Side-chain replacements in a nanobody against a Paraburkholderia YD repeat protein

The starting design was a nanobody (VHH) that lay across the strands of a YD repeat-containing protein from Paraburkholderia, touching it with all three CDR loops and part of the framework. All structures and binding outcomes described here were computed predictions, not measurements.

Target sequence, possibly one domain of the protein: MNVSNIPPAPNTYANGQKQVQFNPSGAGGQAGQYIYYDEDGKKILSQNKSANGHVGFELDYRKDGTIFSSTITGADNVDKTMIYGSK

Starting nanobody: QVQLQESGGGLVQPGGSLRLSCAASGRTLSNSILSWFRQAPGKEREFVAVADWSLEQTFYADSVQGRFTVSRDDAKNTVYLQMNSLKPEDTAVYYCAIINIYYDDPDYQYWGQGTQVTVSA

Backbone model:
């Protein structure tokens, strides 16, 4: 008998859908791209991080899968955010 | 639709320089977010750089910071990637990509076909 009440790992929803995808870049650590999904497999957030965890580029998505905004953050934590209209 | 054409790749010695071009046709790139990615054989695609069209904010991957610089030419509707102090680990196909959301296009990615950069002794 197999009892499967243990929740999936933190990066997976109970329905089996991936919560986060990590695409590493460069020499290791936390550097790379992190793509976050909702339970329906749609992107909600994408972040590009430096090795020290600094988020230098972020995309935020609407529920229909279109891009709502982008933010580019300089090394001194000064941001520029662009908000995109949908048609 | 926007179409992107990368060029400027080639074979270069370590320590050398190349300038890649990303020419856009179909629409102007104003109000766009512009990025460079690369993919080495057998590896996942890797973020290189991102900038807004004005170049007021830029972000570079750690592996290229200080060696690579994004620039643009408004009249040619073209973005450049200046690559200095090249290393063998910079060997890859380089792609440019843009977000242009004046359309109901949900993708980050109008992408070019890529240009090969090879850095070898």
């Amino acid at each position: 008998m197999n009892v499967s009440n243990i929740p999936p790992a933190p990066n997976t929803y109970a329905n089996g859908q991936k919560q986060v995808q990590f695409n590493p870049s460069g020499a290791g650590g936390q550097a790379g791209q992190y793509i976050y999904y909702d339970e329906d497999g749609k992107k909600i957030l994408s972040q590009n991080k430096s090795a020290n965890g600094h988020v230098g580029f972020e995309l935020d998505y609407r529920k229909d899968g279109t891009i709502f905004s982008s933010t580019i953050t300089g090394a001194d934590n000064v941001d520029k955010t662009m908000i995109y209209g949908s048609k | 639709q926007v179409q992107l054409q990368e060029s400027g790749g080639g074979l270069v010695q370590p320590g050398g320089s190349l300038r890649l071009s990303c020419a856009a046709s179909g629409r102007t790139l104003s109000n766009s977010i512009l990025s460079w990615f690369r993919q080495a054989p057998g590896k996942e695609r890797e973020f290189v750089a991102v900038a807004d069209w004005s170049l007021e904010q830029t972000f570079y991957a750690d592996s290229v910071q200080g060696r690579f610089t994004v620039s643009r030419d408004d009249a040619k509707n073209t973005v450049y990637l200046q690559m200095n102090s090249l290393k063998p680990e910079d060997t890859a196909v380089y792609y440019c990509a843009i977000i242009n959301i004046y359309y109901d296009d949900p993708d980050y990615q109008y992408w070019g076909q890529g240009t090969q950069v090879t850095v070898s002794a």

Residues are numbered sequentially along each chain, not by an antibody scheme. Binder I33 and V50 rested on target F57, while D52, S54, E56 and Q57 of CDR2 gathered around target K80. Binder F47 and F59 met target N48, and CDR3 reached target L59, I67 and Y84. Each round began from the best design so far, called the parent sequence.

Round 1 made the replacements E56Y and Y108V, and predicted binding was far worse than for the parent sequence. Binder E56 had formed a salt bridge with target K80, and binder Y108 had leaned on target L59. The variant could not be placed reliably, so the lost charge, the lost ring or both may have been responsible.

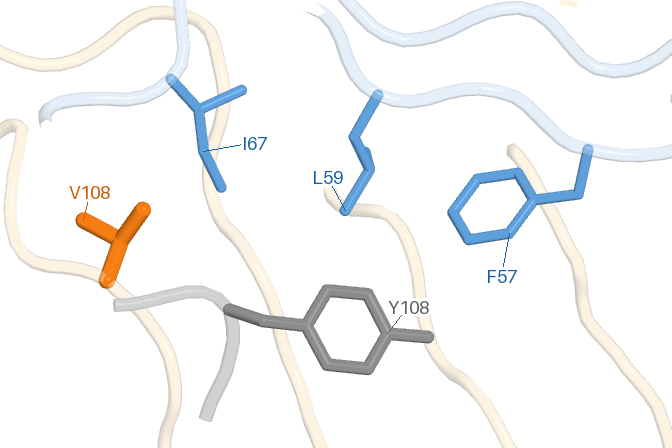
Y108V laid onto the earlier pose near target F57, L59 and I67, with the old side chain gray, the new one orange and target residues blue. These views use one predicted model apiece and draw its polar contacts as dashes; only those that persist from model to model count as bonds in the text.

Round 2 put D104E and P106S into CDR3, giving what was expected to be a much poorer binder. Binder D104 had no stable contact and P106 only grazed target T66, so the contacts did not explain why no dependable pose emerged. Proline restricts the backbone, and its removal may have loosened the loop.

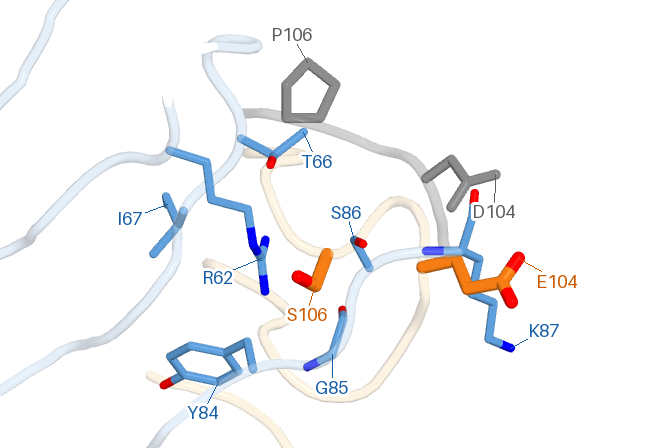
D104E and P106S overlaid on the earlier pose, near target T66, I67, Y84 and K87.

In round 3, D52I and Q57E appeared to boost predicted binding. Binder D52 had been paired with target K80, whereas isoleucine lay against target F57, S70, T71, I72 and M82. Binder E57 kept glutamine's packing on target I72 and K80 and formed its own salt bridge to that lysine. The pose shifted, bringing binder L55 onto target K80, T81 and M82, while binder I33 left target M82 and binder I99 left target L59. The pair plausibly covered a hydrophobic patch while still offering the lysine a partner, though neither replacement was tested alone. Both entered the parent sequence.

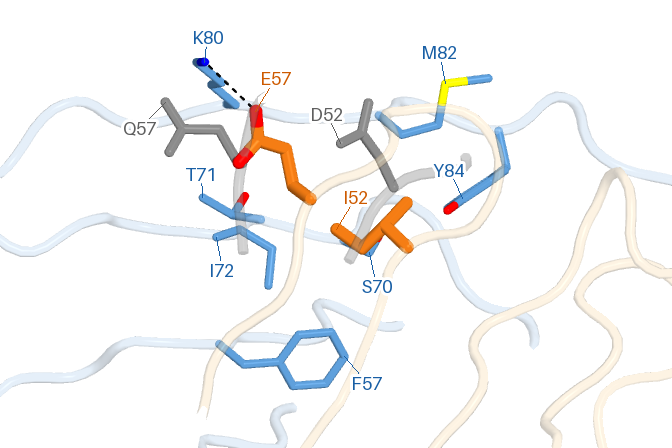
D52I and Q57E with target F57, S70, I72, K80 and M82.

Round 4 tried I101V in CDR3, and the prediction was better than for the parent sequence. Valine touched target I67 and Y84 as isoleucine had, while binder I33 gained contact with target S70 and binder Y102 with target G85. A side chain shorter by one carbon may have let these surfaces settle together. V101 was carried forward alongside I52 and E57.

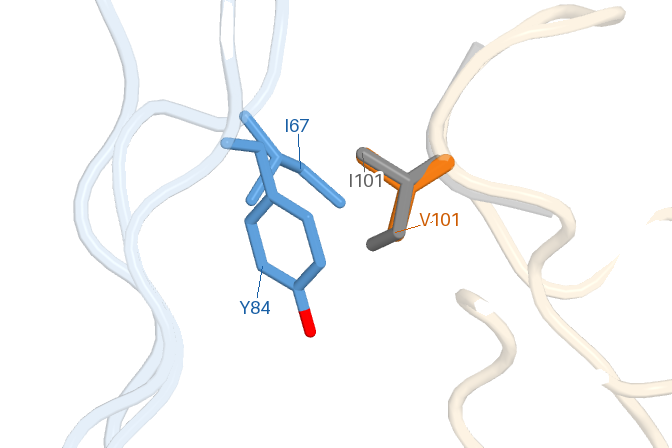
I101V beside target I67 and Y84.

With I52M and F59L, round 5 yielded a far poorer predicted binder, and no trustworthy pose. Binder I52 had covered the patch around target F57 and I72, and binder F59 had lain on target N48, K49, G56 and F57. Both replacements were hydrophobic, suggesting that shape mattered at one or both positions.

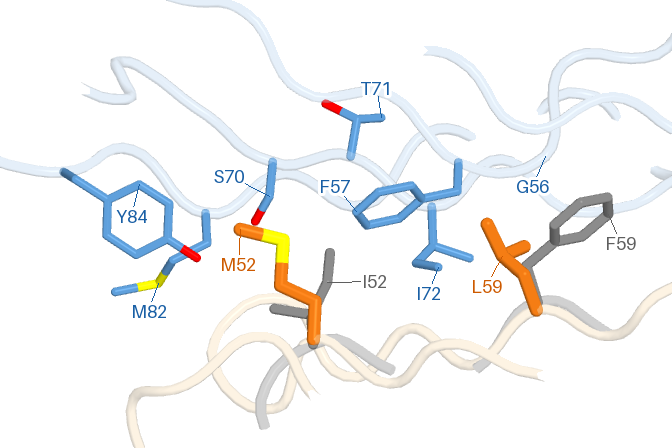
I52M and F59L laid onto the earlier pose, near target G56, F57, S70 and I72.

In round 6, L55I appeared to compromise modelled binding severely. Leucine had spanned target K80, T81 and M82, but isoleucine only brushed M82, and the pose moved. Isoleucine has the same atoms as leucine but branches nearer the backbone, which probably fitted this strand less well.

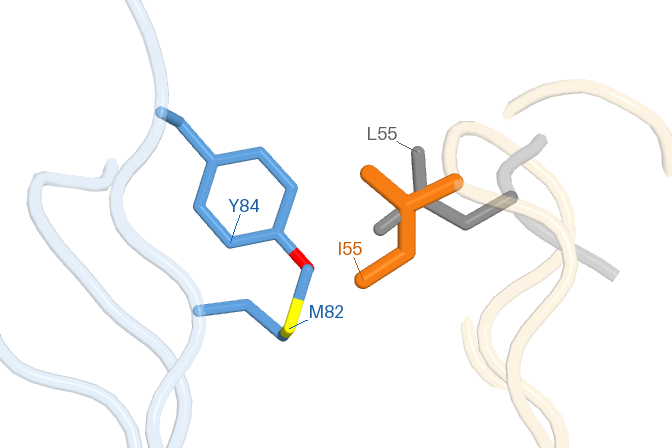
L55I near target M82 and Y84, with the old binder laid onto the new pose.

Round 7 combined I52V with V101Y, and the computed result fell far below the parent sequence. No reliable pose remained. Valine may have underfilled the space against target F57 and I72, or tyrosine may have crowded target I67 and Y84, where a smaller residue had helped earlier.

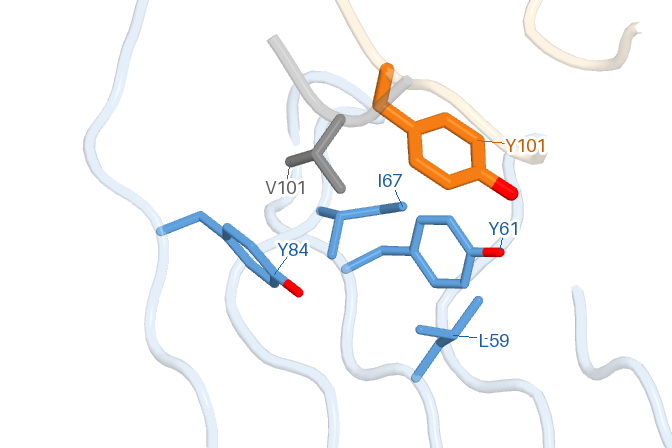
V101Y overlaid on the earlier pose, among target L59, Y61, I67 and Y84.

Round 8 placed T58G in CDR2, making a binder expected to be poorer than the parent sequence. Both residues only skimmed target I72, and the losses appeared elsewhere: binder E46 gave up its hydrogen bond to the backbone of target G26, and binder F47 left target G32 and N48. Although binder I52 gained target M82, glycine's flexibility may have unsettled the framework's seating.

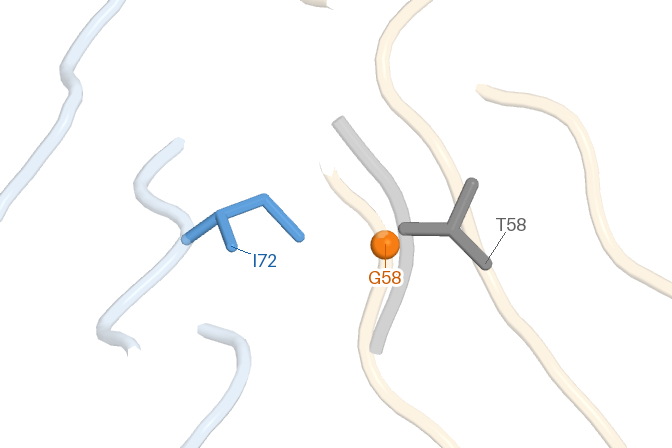
T58G next to target I72.

In round 9, P106A and D107S appeared to weaken predicted binding greatly. In the parent sequence, binder P106 now rested on target T66 and I67, and binder D107 formed a salt bridge with target K43. The variant had no convincing pose. As in round 2, proline was lost together with another residue, so its own importance remained an inference.

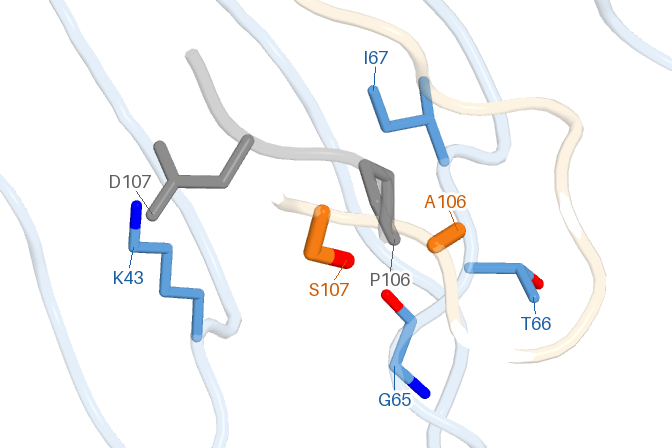
P106A and D107S laid onto the earlier pose, near target K43, T66 and I67.

Round 10 paired I52D with N100D, and the prediction was worse than for the parent sequence. Aspartate at binder position 52 traded broad packing for a hydrogen bond to target S70, and the contacts of binder I33, D62 and Y102 thinned. Binder position 100 had no steady contact before or after. A charge on a largely hydrophobic patch was a plausible cause, although N100D could have acted indirectly.

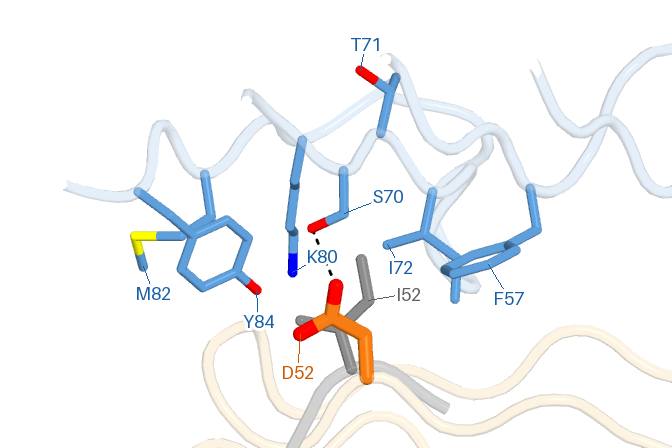
I52D with target F57, S70, T71 and I72.

With E57R and Y103G, round 11 gave a poorer predicted binder. Arginine still lay on target I72 and K80 and hydrogen-bonded to the backbone of target V78, but it set a positive charge beside the lysine in place of a salt bridge. Binder G103 merely grazed target T66. A new salt bridge from binder D104 to target K87 apparently did not compensate.

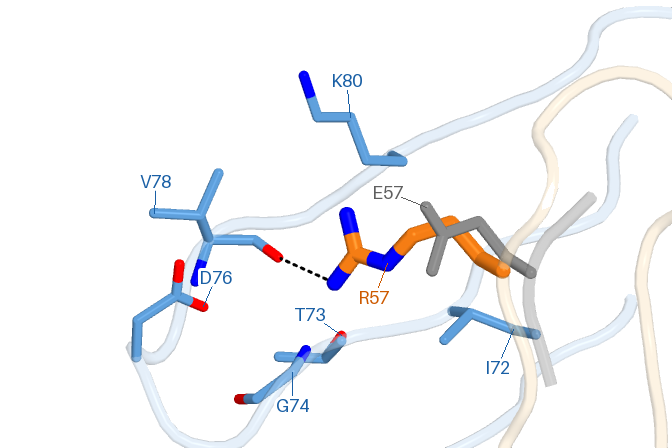
E57R beside target I72, V78 and K80.

In round 12, L55S appeared to reduce computed binding sharply. Serine retained target M82 but lost target K80 and T81. Binder I33 and I52 also left target S70, and binder F47 left target G32. Together with L55I, this suggested that leucine's reach and shape supported packing well beyond its own position.

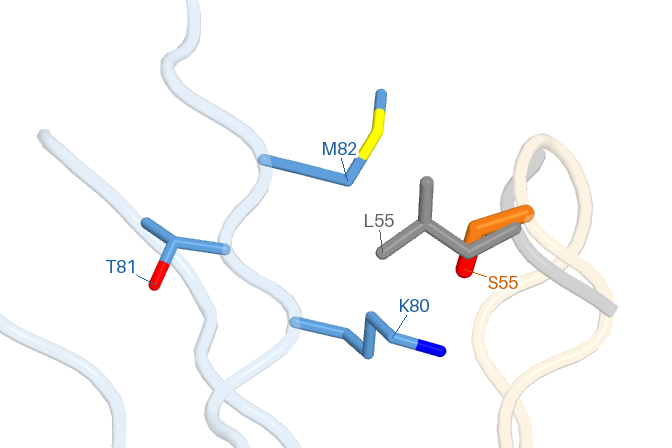
L55S against target K80, T81 and M82.

Round 13 tested Y103G and D104N, and predicted binding was about level with the parent sequence. Neither original residue had held a steady contact. Binder N104 gained a hydrogen bond to target K87, and binder E57 gained one to the backbone of target A75. However, E57 also approached the like-charged target D76, and binder I33, I52 and L55 lost some packing. Gains and losses may have cancelled, and the pair was not kept.

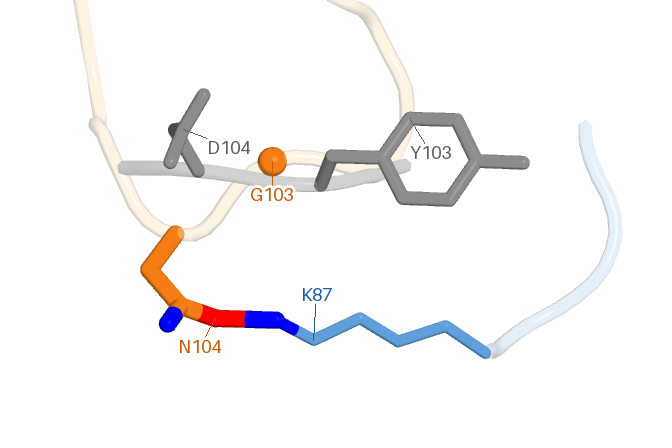
Y103G and D104N near target K87.

Round 14 introduced L55R and Y108T, producing what was expected to be a much poorer binder with no dependable pose. Binder Y108 had only brushed target Q33, whereas binder L55 had lain along target K80, T81 and M82. Arginine beside that lysine was the likelier culprit, though the replacements were not separated.

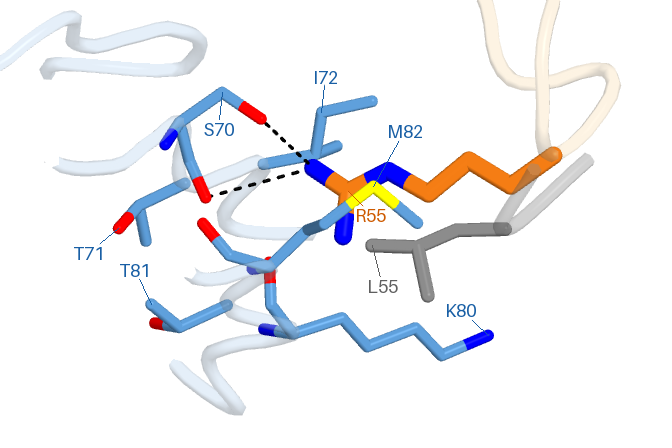
L55R with target I72, K80, T81 and M82.

In round 15, F59W appeared to compromise predicted binding. Tryptophan kept target N48, K49 and G56 and reached target S50 and I72, but lost target F57. Binder F47 left target G32 and N48, and binder D62 lost its hydrogen bond to target S50. The larger ring seemed to make room for itself at the framework's expense.

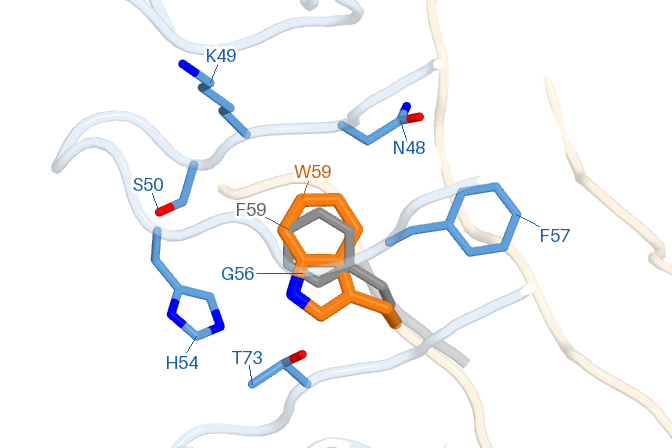
F59W among target N48, K49, S50, G56 and F57.

Round 16 tried F59H, and the modelled outcome was far worse than the parent sequence, with no reliable pose. Histidine's smaller, more polar ring probably could not reproduce phenylalanine's fit over target G56 and F57.

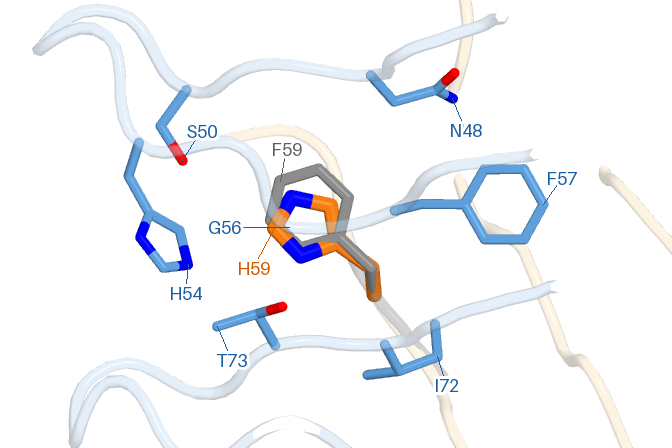
F59H overlaid on the earlier pose, near target N48, H54, G56 and F57.

With E57K, round 17 gave a poorer predicted binder than the parent sequence. Lysine preserved the packing against target I72 and K80, but the salt bridge disappeared. This single replacement agreed with round 11 in suggesting that a negative charge suited the position better than a positive one.

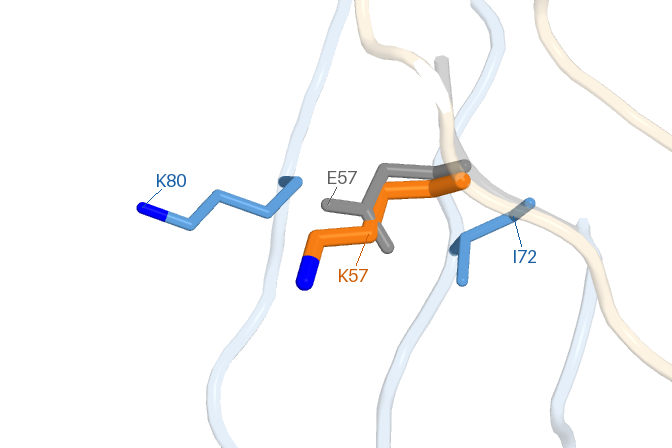
E57K beside target I72 and K80.

The best design overall was the parent sequence established in round 4, carrying D52I, Q57E and I101V. It was predicted to bind far better than the starting design, and its interface was modelled with confidence.

Final nanobody: QVQLQESGGGLVQPGGSLRLSCAASGRTLSNSILSWFRQAPGKEREFVAVAIWSLEETFYADSVQGRFTVSRDDAKNTVYLQMNSLKPEDTAVYYCAIINVYYDDPDYQYWGQGTQVTVSA

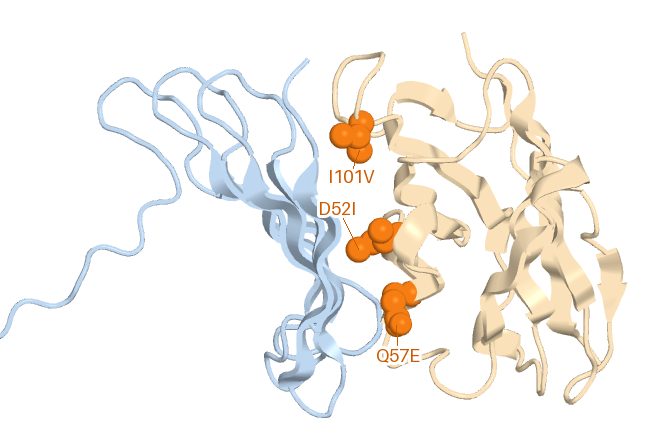
The whole final complex, with the target pale blue, the binder pale orange and the side chains from D52I, Q57E and I101V as orange spheres.

For this target, the predictions favored a closely fitted, largely hydrophobic CDR2. That meant isoleucine at binder position 52 over target F57 and I72, leucine at 55 along target K80 to M82, and phenylalanine at 59 over target N48, G56 and F57, with glutamate at binder position 57 pairing with target K80. In CDR3 they favored a small hydrophobic valine at 101 against target I67 and Y84. The preferred design also retained binder P106 on target T66 and I67, binder D107 opposite target K43, and the framework contacts of E46, F47 and D62.

The predictions argued against a positive charge at binder position 57, glycine at 58, isoleucine or serine at 55, and a larger or more polar ring at 59. Bulk at 101, other residues at 52 and removal of P106 also looked unfavorable, though each was seen only alongside another replacement. New contacts brought no predicted gain when they came at the cost of packing by binder F47, I52 or L55.